The target is a DUF695 domain-containing protein from Bacteroidota: MNQEKYAVDIDNTTQVYEFVSVGSKGAIQKLVQYTPLDENREFFNLGFGDKDPVSGKLNDLTVTNNGDTQKILATVADTVLHFTARYPDVWVFATGSTPARTRLYRMGITNHLNEIENKFEVLGLTNDGWQSFETGINYEAFLVKRKS

The starting antibody Fv, with heavy and light chains each numbered sequentially: VH: EVQLVESGAEVKKPGASVKVSCKASGYSFLLYIIHWVRQAPGQRLEWMGWIYPLTDRTKYSQKFQDRVTITRDTSASTAYMELSSLRSEDTAIYYCARNGPKIKRKGGSESDYNTIYWGQGTLVTVSS VL: QSALTQPASVSGSPGQSITISCTGTSSDVGNLKYVSWFQQHPGKAPKLMLYDVSKRASGVSSRFSGSKSGNTASLTISGLQAEDEADYYCSSFDSNNEWVFGGGTKLTVL

Here is the predicted structure of the unmutated complex.
Amino acid sequence: MNQEKYAVDIDNTTQVYEFVSVGSKGAIQKLVQYTPLDENREFFNLGFGDKDPVSGKLNDLTVTNNGDTQKILATVADTVLHFTARYPDVWVFATGSTPARTRLYRMGITNHLNEIENKFEVLGLTNDGWQSFETGINYEAFLVKRKS
Amino acid sequence: EVQLVESGAEVKKPGASVKVSCKASGYSFLLYIIHWVRQAPGQRLEWMGWIYPLTDRTKYSQKFQDRVTITRDTSASTAYMELSSLRSEDTAIYYCARNGPKIKRKGGSESDYNTIYWGQGTLVTVSS
Amino acid sequence: QSALTQPASVSGSPGQSITISCTGTSSDVGNLKYVSWFQQHPGKAPKLMLYDVSKRASGVSSRFSGSKSGNTASLTISGLQAEDEADYYCSSFDSNNEWVFGGGTKLTVL
């Protein structure tokens, strides 16, 4: 009962995850980064994108379609499980750098919603504030936290 | 244990600006809206605006939108209200308040409303 | 912003009950979303008494109750006591989700 996903390399802080997307455009290095948003480390930003081959920095502005969207989303979801297992009381905040990337996050949550909701509270941001995630609604941003 | 602690009283001349701080503790600062509300002597409470600390999104009252700026420092769990081009009629107590985000939860609980907490108030006096 | 209308003052004797009204005077506030009531003693910050029309804040006496009918919300204080003498404000949210306050009601006991 496992979704197909890429193997990830994890840094010493368990906040940086690297993997290689393999598809129609070849091997593309991907990066998932968790950075704190507040002094008490209660909220972390999930950054996701390509690893710049020269600088090593996250590029979340490029849309690269290697034909492996489901495998990538499963991999990113797995990094959320790993990160929140080490930091079980935090909120993970995610927003896309573009509307297209925000829609990608929505699709990932929708595809795995039953599994996610067993362990996590999932919120989506609308013009009227935060609400429990519902399929078929466009959101500006997402928050996830392990249920206690 | 929710606390909102505001900065101390200020005395300003007309035309100056004032920046009031509101330090939050005892709750998840980034998740909840912070409002700014003022009360001139003998007058009613008057809403000035709010901020969502997590997204930095703000909304301002039409009366104040040209002169008020609401910001926050997420690393310090602190919200700020700055009012520029001060006039004598801006003499008032300035309050921050947490009036929680309207979270609509699955499962039939439709409580979009959390309890409300107020800062102690900051007196701003504008005089020549 | 649309106004919420409250009487300027009300009075009652110790032990009596009084009711303070809060009326939305336009379509923007006539639905009275998320009505809250605040007590304010001189020189003090407002204190939450009731939220969501009728729910009492923690530590608030059951002598305080709230209701809503149509475009009017009501705060009822039973068994008046001297310490109830204060200003009382209602609040709601308008159609633009802006926080709106009533003009306040001065309650005098005796």
């Amino acid at each position: 009962m496992n979704q197909e996903k890429y193997a990830v390399d994890i840094d010493n802080t368990t906040q940086v995850y690297e993997f290689v997307s393999v598809g129609s455009k070849g091997a593309i290095q991907k990066l998932v980064q968790y950075t704190p948003l507040d002094e008490n480390r209660e909220f972390f930003n999930l950054g996701f994108g390509d690893k710049d081959p020269v600088s090593g920095k996250l590029n979340d502005l490029t849309v690269t379609n290697n034909g492996d969207t489901q495998k990538i989303l499963a991999t990113v979801a797995d990094t959320v499980l790993h990160f929140t297992a080490r930091y079980p009381d935090v909120w993970v905040f995610a927003t896309g750098s573009t509307p297209a990337r925000t829609r990608l996050y929505r699709m990932g949550i929708t595809n795995h919603l039953n599994e996610i909701e067993n362990k996590f509270e999932v919120l989506g941001l609308t013009n009227d504030g935060w609400q429990s995630f519902e399929t078929g609604i466009n959101y500006e941003a997402f928050l996830v936290k392990r249920k206690s | 244990e929710v606390q909102l602690v505001e900065s101390g009283a200020e005395v300003k001349k007309p035309g100056a600006s004032v920046k009031v701080s509101c330090k939050a503790s005892g709750y998840s600062f980034l998740l909840y809206i912070i409002h700014w509300v003022r009360q001139a002597p003998g007058q009613r409470l008057e809403w000035m605006g709010w901020i969502y600390p997590l997204t930095d999104r703000t909304k301002y009252s039409q009366k104040f939108q040209d002169r008020v700026t609401i910001t926050r420092d997420t690393s310090a769990s602190t919200a700020y209200m700055e009012l520029s081009s001060l006039r004598s009629e801006d003499t008032a107590i300035y309050y921050c308040a947490r009036n929680g985000p309207k979270i609509k939860r699955k499962g039939g609980s439709e409580s979009d409303y959390n309890t409300i907490y107020w800062g102690q108030g900051t007196l701003v006096t504008v005089s020549s | 912003q649309s106004a919420l209308t409250q009487p300027a003052s009300v009075s009652g004797s110790p032990g009596q009950s009084i009711t303070i009204s809060c009326t939305g005077t336009s379509s923007d506030v006539g639905n009275l979303k998320y009505v809250s009531w605040f007590q304010q003693h001189p020189g003090k910050a407002p204190k939450l008494m009731l939220y969501d029309v009728s729910k009492r804040a923690s530590g608030v006496s059951s002598r305080f109750s709230g209701s809503k009918s149509g475009n009017t919300a009501s705060l009822t204080i039973s068994g008046l006591q001297a310490e109830d003498e204060a200003d009382y404000y209602c609040s709601s949210f308008d159609s633009n989700n802006e926080w709106v306050f009533g003009g306040g009601t001065k309650l005098t006991v005796l």

All structures and binding effects here are computed predictions, not measurements.

## Heavy L54D

What happens when L54D puts a charge into CDR-H2? The candidate is predicted to bind much more weakly than the starting design. Heavy L54 rests against the target's F93, W130 and L143, whereas the aspartate version cannot be placed reliably. A carboxylate probably gives up its water on this hydrophobic patch and gets little in return.

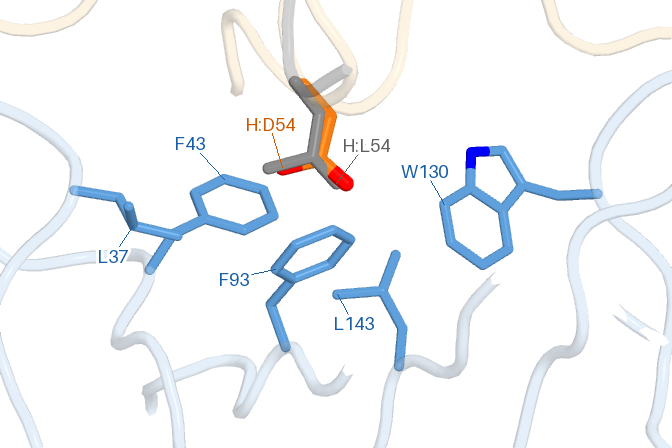
Heavy L54D is overlaid on the earlier pose near L37, F43, F93, W130 and L143, with the old side chain gray, the new one orange and target residues blue. Dashes in these pictures mark polar contacts in a single prediction; a bond that most other predictions lack is treated as absent in the text.

## Heavy I103L

How does I103L, a swap of isomers in CDR-H3, fare? Predicted binding is weaker. Heavy I103 only grazes the target's L123 and W130, and with leucine the complex becomes uncertain. Such light contacts hardly explain the loss, though isoleucine's beta branch may favor an extended loop backbone.

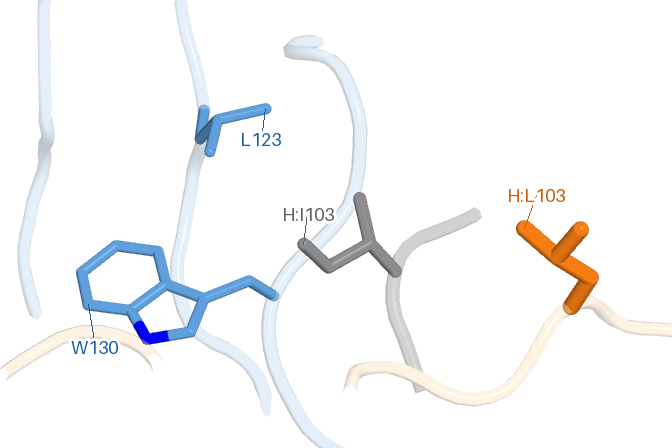
Heavy I103L is laid onto the earlier pose beside target L123 and W130.

## Heavy L30N

What does L30N do in CDR-H1? This candidate is expected to bind more weakly. Heavy L30 lies against the target's L37, D38 and F43, and asparagine leaves no dependable binding arrangement. A polar amide is likely a poor substitute for leucine beside the nonpolar L37 and F43.

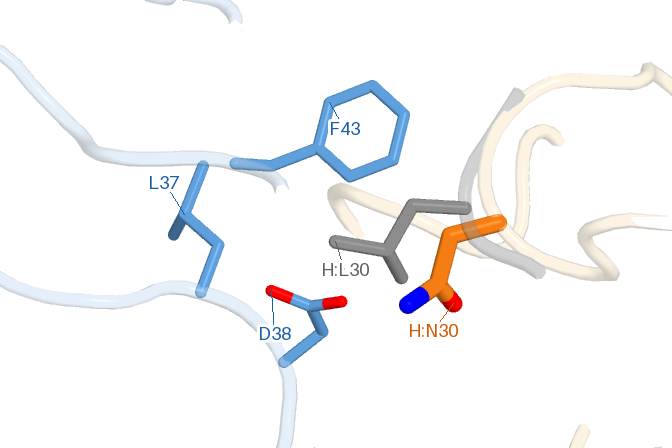
Heavy L30N is shown with target L37, D38 and F43.

## Heavy R105M

What follows from removing a CDR-H3 charge with R105M? The prediction is for weaker binding. Heavy R105 forms a salt bridge with the target's E121. Methionine is also long and flexible but cannot pair with a glutamate, which may be why the antibody's position becomes uncertain.

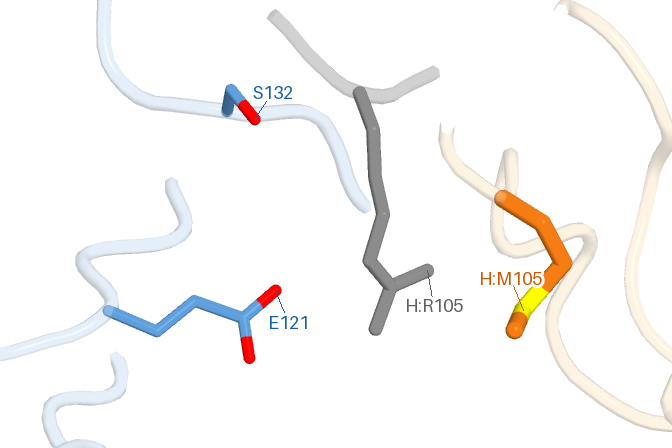
Heavy R105M is superimposed on the earlier pose near target E121 and S132.

## Heavy L31G

What if L31G removes a CDR-H1 side chain altogether? Modelled binding becomes far weaker. Heavy L31 presses against the target's F43, and the glycine version yields no trustworthy complex. Glycine presumably leaves that ring uncovered and may loosen the loop as well. The starting design remains the best design so far.

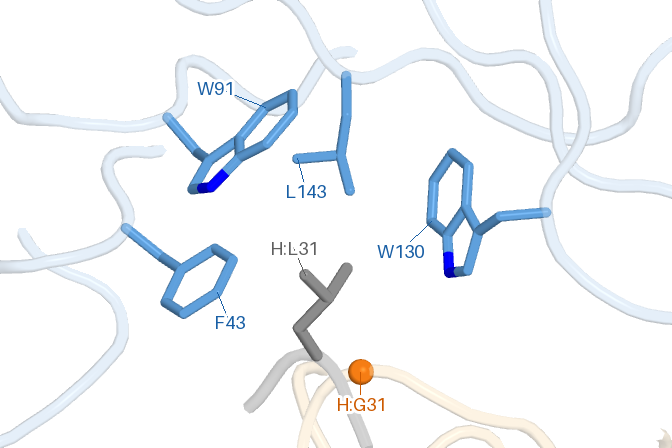
Heavy L31G appears with target F43, W91, W130 and L143.

## Heavy K102F

How does an aromatic ring in CDR-H3, through K102F, affect things? The candidate is predicted to bind more tightly and becomes the best design so far. Heavy K102 merely brushes the target's D128, G129 and W130, while F102 makes a backbone-to-backbone hydrogen bond with W130. Since that bond does not use the ring, the benefit may be indirect, with phenylalanine helping the loop line up along the target's strand.

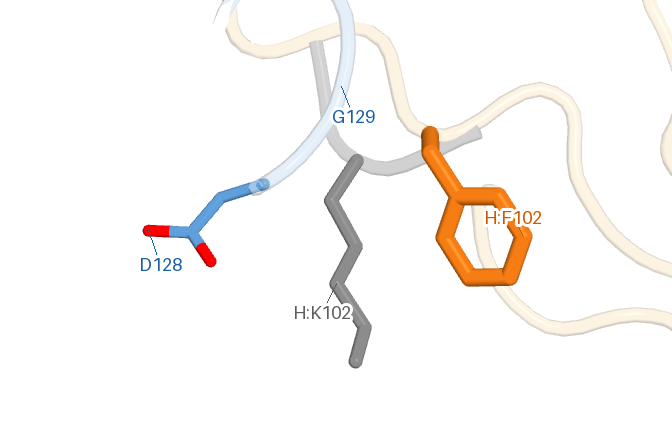
Heavy K102F is shown beside target D128 and G129.

## Heavy L54N

With K102F in place, what does the neutral amide of L54N do? It is predicted to weaken binding greatly. Leucine's packing against the target's F93, W130 and L143 gives way to glancing contacts with F93, L125, E140 and A141, and the antibody shifts.

Heavy Y52 and T55 now meet target G129 and E140, and heavy S28 trades its contacts with E42 and F43 for one with L37. Heavy K23 loses a salt bridge to target E39. Taken with L54D, this suggests that the patch disfavors polar side chains, charged or not.

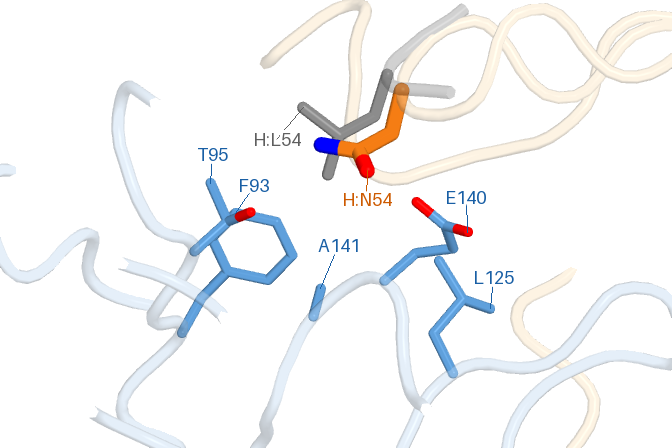
Heavy L54N is shown near target F93, T95, L125, E140 and A141, with the old binder laid onto the new pose.

## Heavy S28H

What comes of enlarging a CDR-H1 residue with S28H? Much weaker binding is predicted than for the best design so far. Heavy S28 hydrogen-bonds to the target's E42 and sits against F43, but no reliable placement emerges with histidine. Its ring may be too bulky for a spot so close to the target.

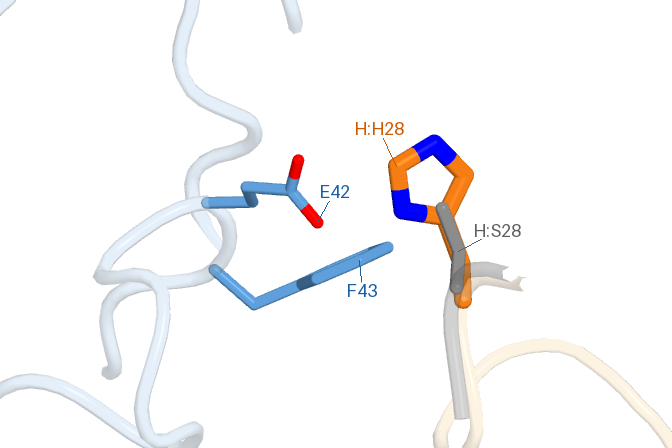
Heavy S28H is drawn with target E42 and F43.

## Heavy R105F

How does R105F fare in CDR-H3? This candidate is expected to bind far more weakly. Heavy R105 both lies along the target's E121 and pairs with its charge, while phenylalanine leaves the docking unresolved. Both nonpolar replacements lose ground, which points to the salt bridge as arginine's likely contribution.

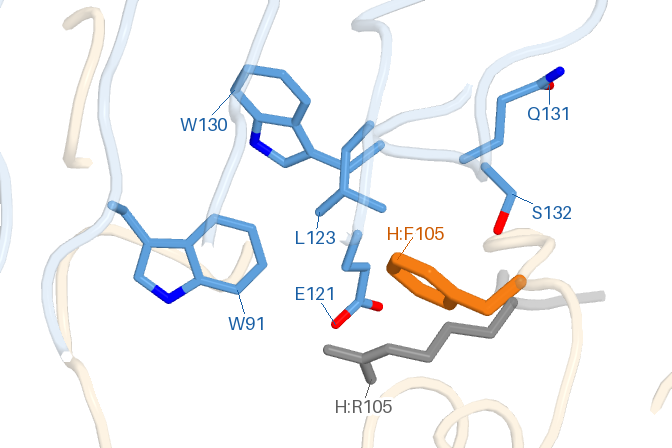
Heavy R105F is shown among target W91, E121, L123, W130, Q131 and S132.

## Heavy L31F

What about a larger hydrophobic side chain in CDR-H1, with L31F? Predicted binding tightens, so the mutation joins K102F in the best design so far. Where leucine reaches only the target's F43, phenylalanine contacts L37, F43 and F93, probably filling this nonpolar site more completely.

The antibody also shifts. Heavy R57 comes to rest on target N127, heavy L30 leaves L37 and D38, and heavy K23 loses its salt bridge with E39.

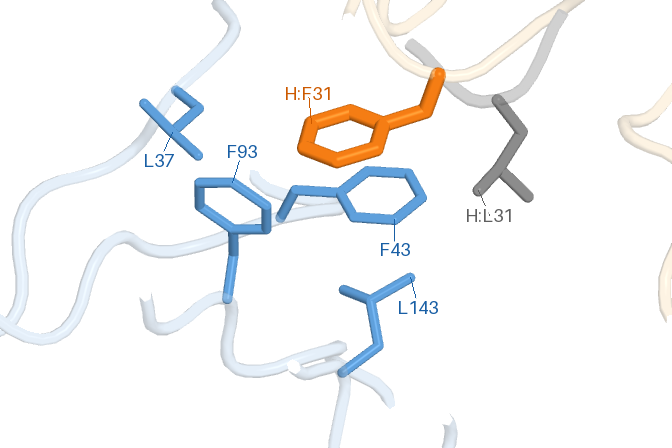
Heavy L31F is shown with target L37, F43, F93 and L143.

## Heavy F31Y

What does one added hydroxyl, in F31Y, do to that ring? The candidate is predicted to bind much more weakly. Heavy F31 nestles among the target's L37, F43 and F93, whereas tyrosine gives no credible model of the complex. The hydroxyl may crowd the site or be buried without a partner, so an aromatic ring alone seems insufficient.

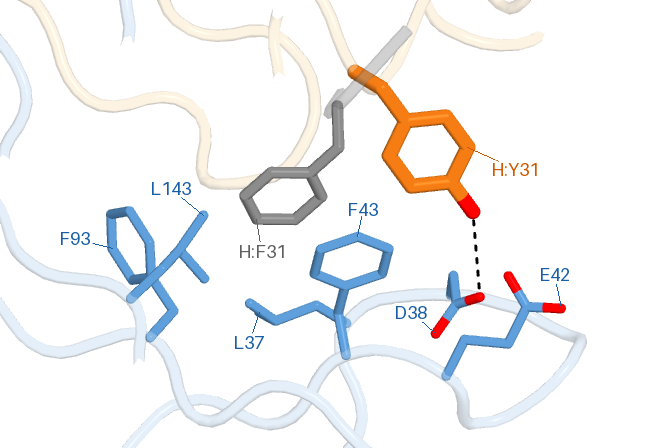
Heavy F31Y appears among target L37, D38, E42, F43, F93 and L143.

## Heavy I103N

How does a polar residue, introduced by I103N, suit CDR-H3? The modelled binding is weaker. Heavy I103 by now packs against the target's L123 and W130. Asparagine gives this up, hydrogen-bonding instead to the backbone of D128 and pairing its own backbone with W130. Heavy F102 loses its bond to W130 and leans on it instead.

The new bonds apparently do not repay the lost packing. Since leucine also falls short, both shape and hydrophobicity probably matter.

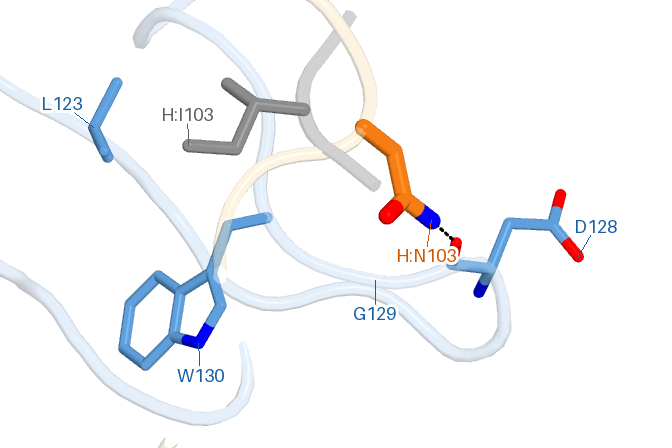
Heavy I103N is drawn with target L123, D128, G129 and W130.

## Heavy S28A

What happens when S28A takes a hydroxyl out of CDR-H1? This candidate is predicted to bind more tightly, and with K102F + L31F it forms the best design so far. At this stage heavy S28 hydrogen-bonds to the target's D38 and E42 and packs against D38 and F43. Alanine keeps only the packing, and heavy R57 no longer rests on target N127.

Lost contacts do not explain a gain. Considering histidine too, small size may matter more here than hydrogen bonds, which must compete with water.

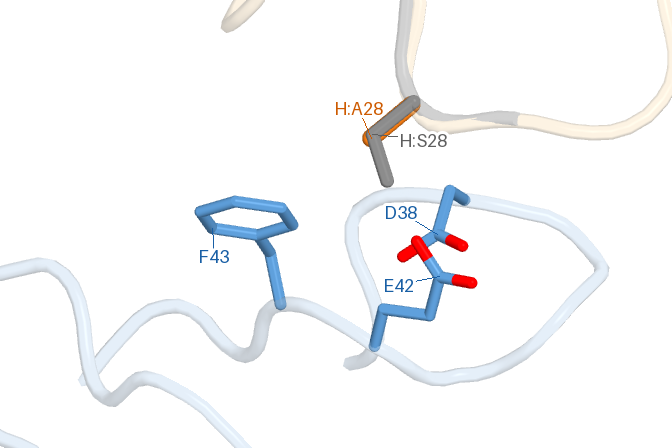
Heavy S28A is shown beside target D38, E42 and F43.

## Heavy K104R

What does exchanging positive residues through K104R do in CDR-H3? Predicted binding is about the same, and lysine stays. Both residues make backbone hydrogen bonds with the target's W130 and S132 and lie against Q131. Arginine adds a hydrogen bond to Q131 without evident benefit, suggesting that the shared contacts do most of the work.

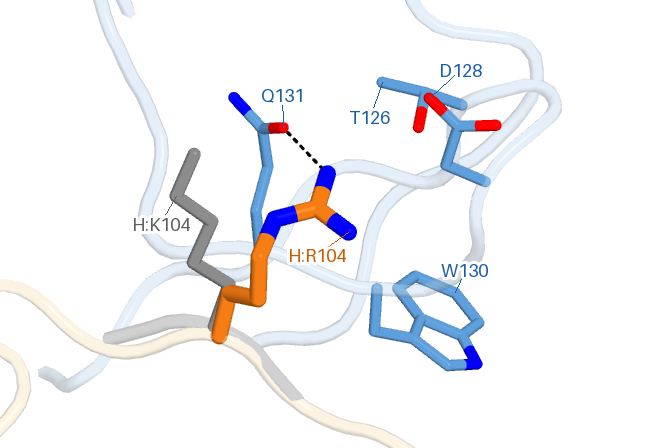
Heavy K104R is shown with target T126, D128, W130 and Q131.

## Heavy T55N

How does T55N play out in CDR-H2? The candidate is expected to bind about as tightly as the best design so far and is not carried forward. Heavy T55 skims the target's L125, and asparagine just as lightly touches L125, T126 and E140. Heavy R57 loses a salt bridge to E140, with little net effect. Position 55 seems peripheral enough to accept either small polar residue.

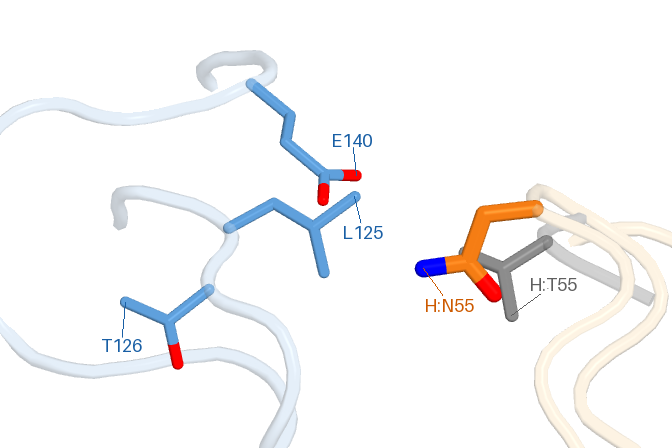
Heavy T55N appears near target L125, T126 and E140.

## The resulting design

The best design overall carries heavy S28A + L31F + K102F. It is predicted to bind much more tightly than the start, with a confidently modelled interface.

Its sequence is: VH: EVQLVESGAEVKKPGASVKVSCKASGYAFLFYIIHWVRQAPGQRLEWMGWIYPLTDRTKYSQKFQDRVTITRDTSASTAYMELSSLRSEDTAIYYCARNGPFIKRKGGSESDYNTIYWGQGTLVTVSS VL: QSALTQPASVSGSPGQSITISCTGTSSDVGNLKYVSWFQQHPGKAPKLMLYDVSKRASGVSSRFSGSKSGNTASLTISGLQAEDEADYYCSSFDSNNEWVFGGGTKLTVL

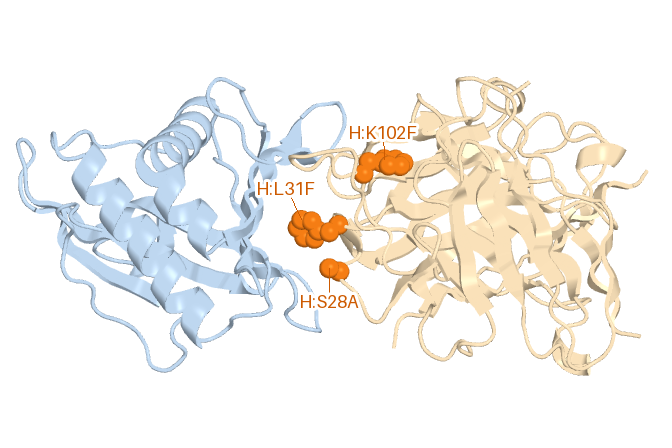
The final complex shows the target in pale blue and the binder in pale orange, with side chains that differ from the start as orange spheres.

## What this target wants from a binder

The predictions favor a heavy-chain interface that combines hydrophobic packing with backbone pairing. The target's L37, F43 and F93 are best served by phenylalanine at heavy 31, with leucine at 54 also covering F93 and a small alanine at 28 against D38 and F43. Heavy Y52 and P101 lie on target W130, and heavy R57 reaches N127 and E140, though these positions are untested.

In CDR-H3, the predictions favor phenylalanine at 102 and isoleucine at 103, the latter against target L123 and W130. The backbones of heavy 102 and 104 pair with the strand carrying W130 and S132, and either lysine or arginine suits 104. Positive charges at heavy R105 and the untested K106 meet target E121 and E117.

On the heavy chain, the predictions argue against polar residues at 54 and 103, leucine at 103, glycine or tyrosine at 31, a bulky residue at 28 and nonpolar replacements at 105. Asparagine at 30 is also disfavored, though tested only in the starting design. Extra hydrogen bonds alone do not reliably improve predicted binding, and a well-fitting side chain appears to count for more.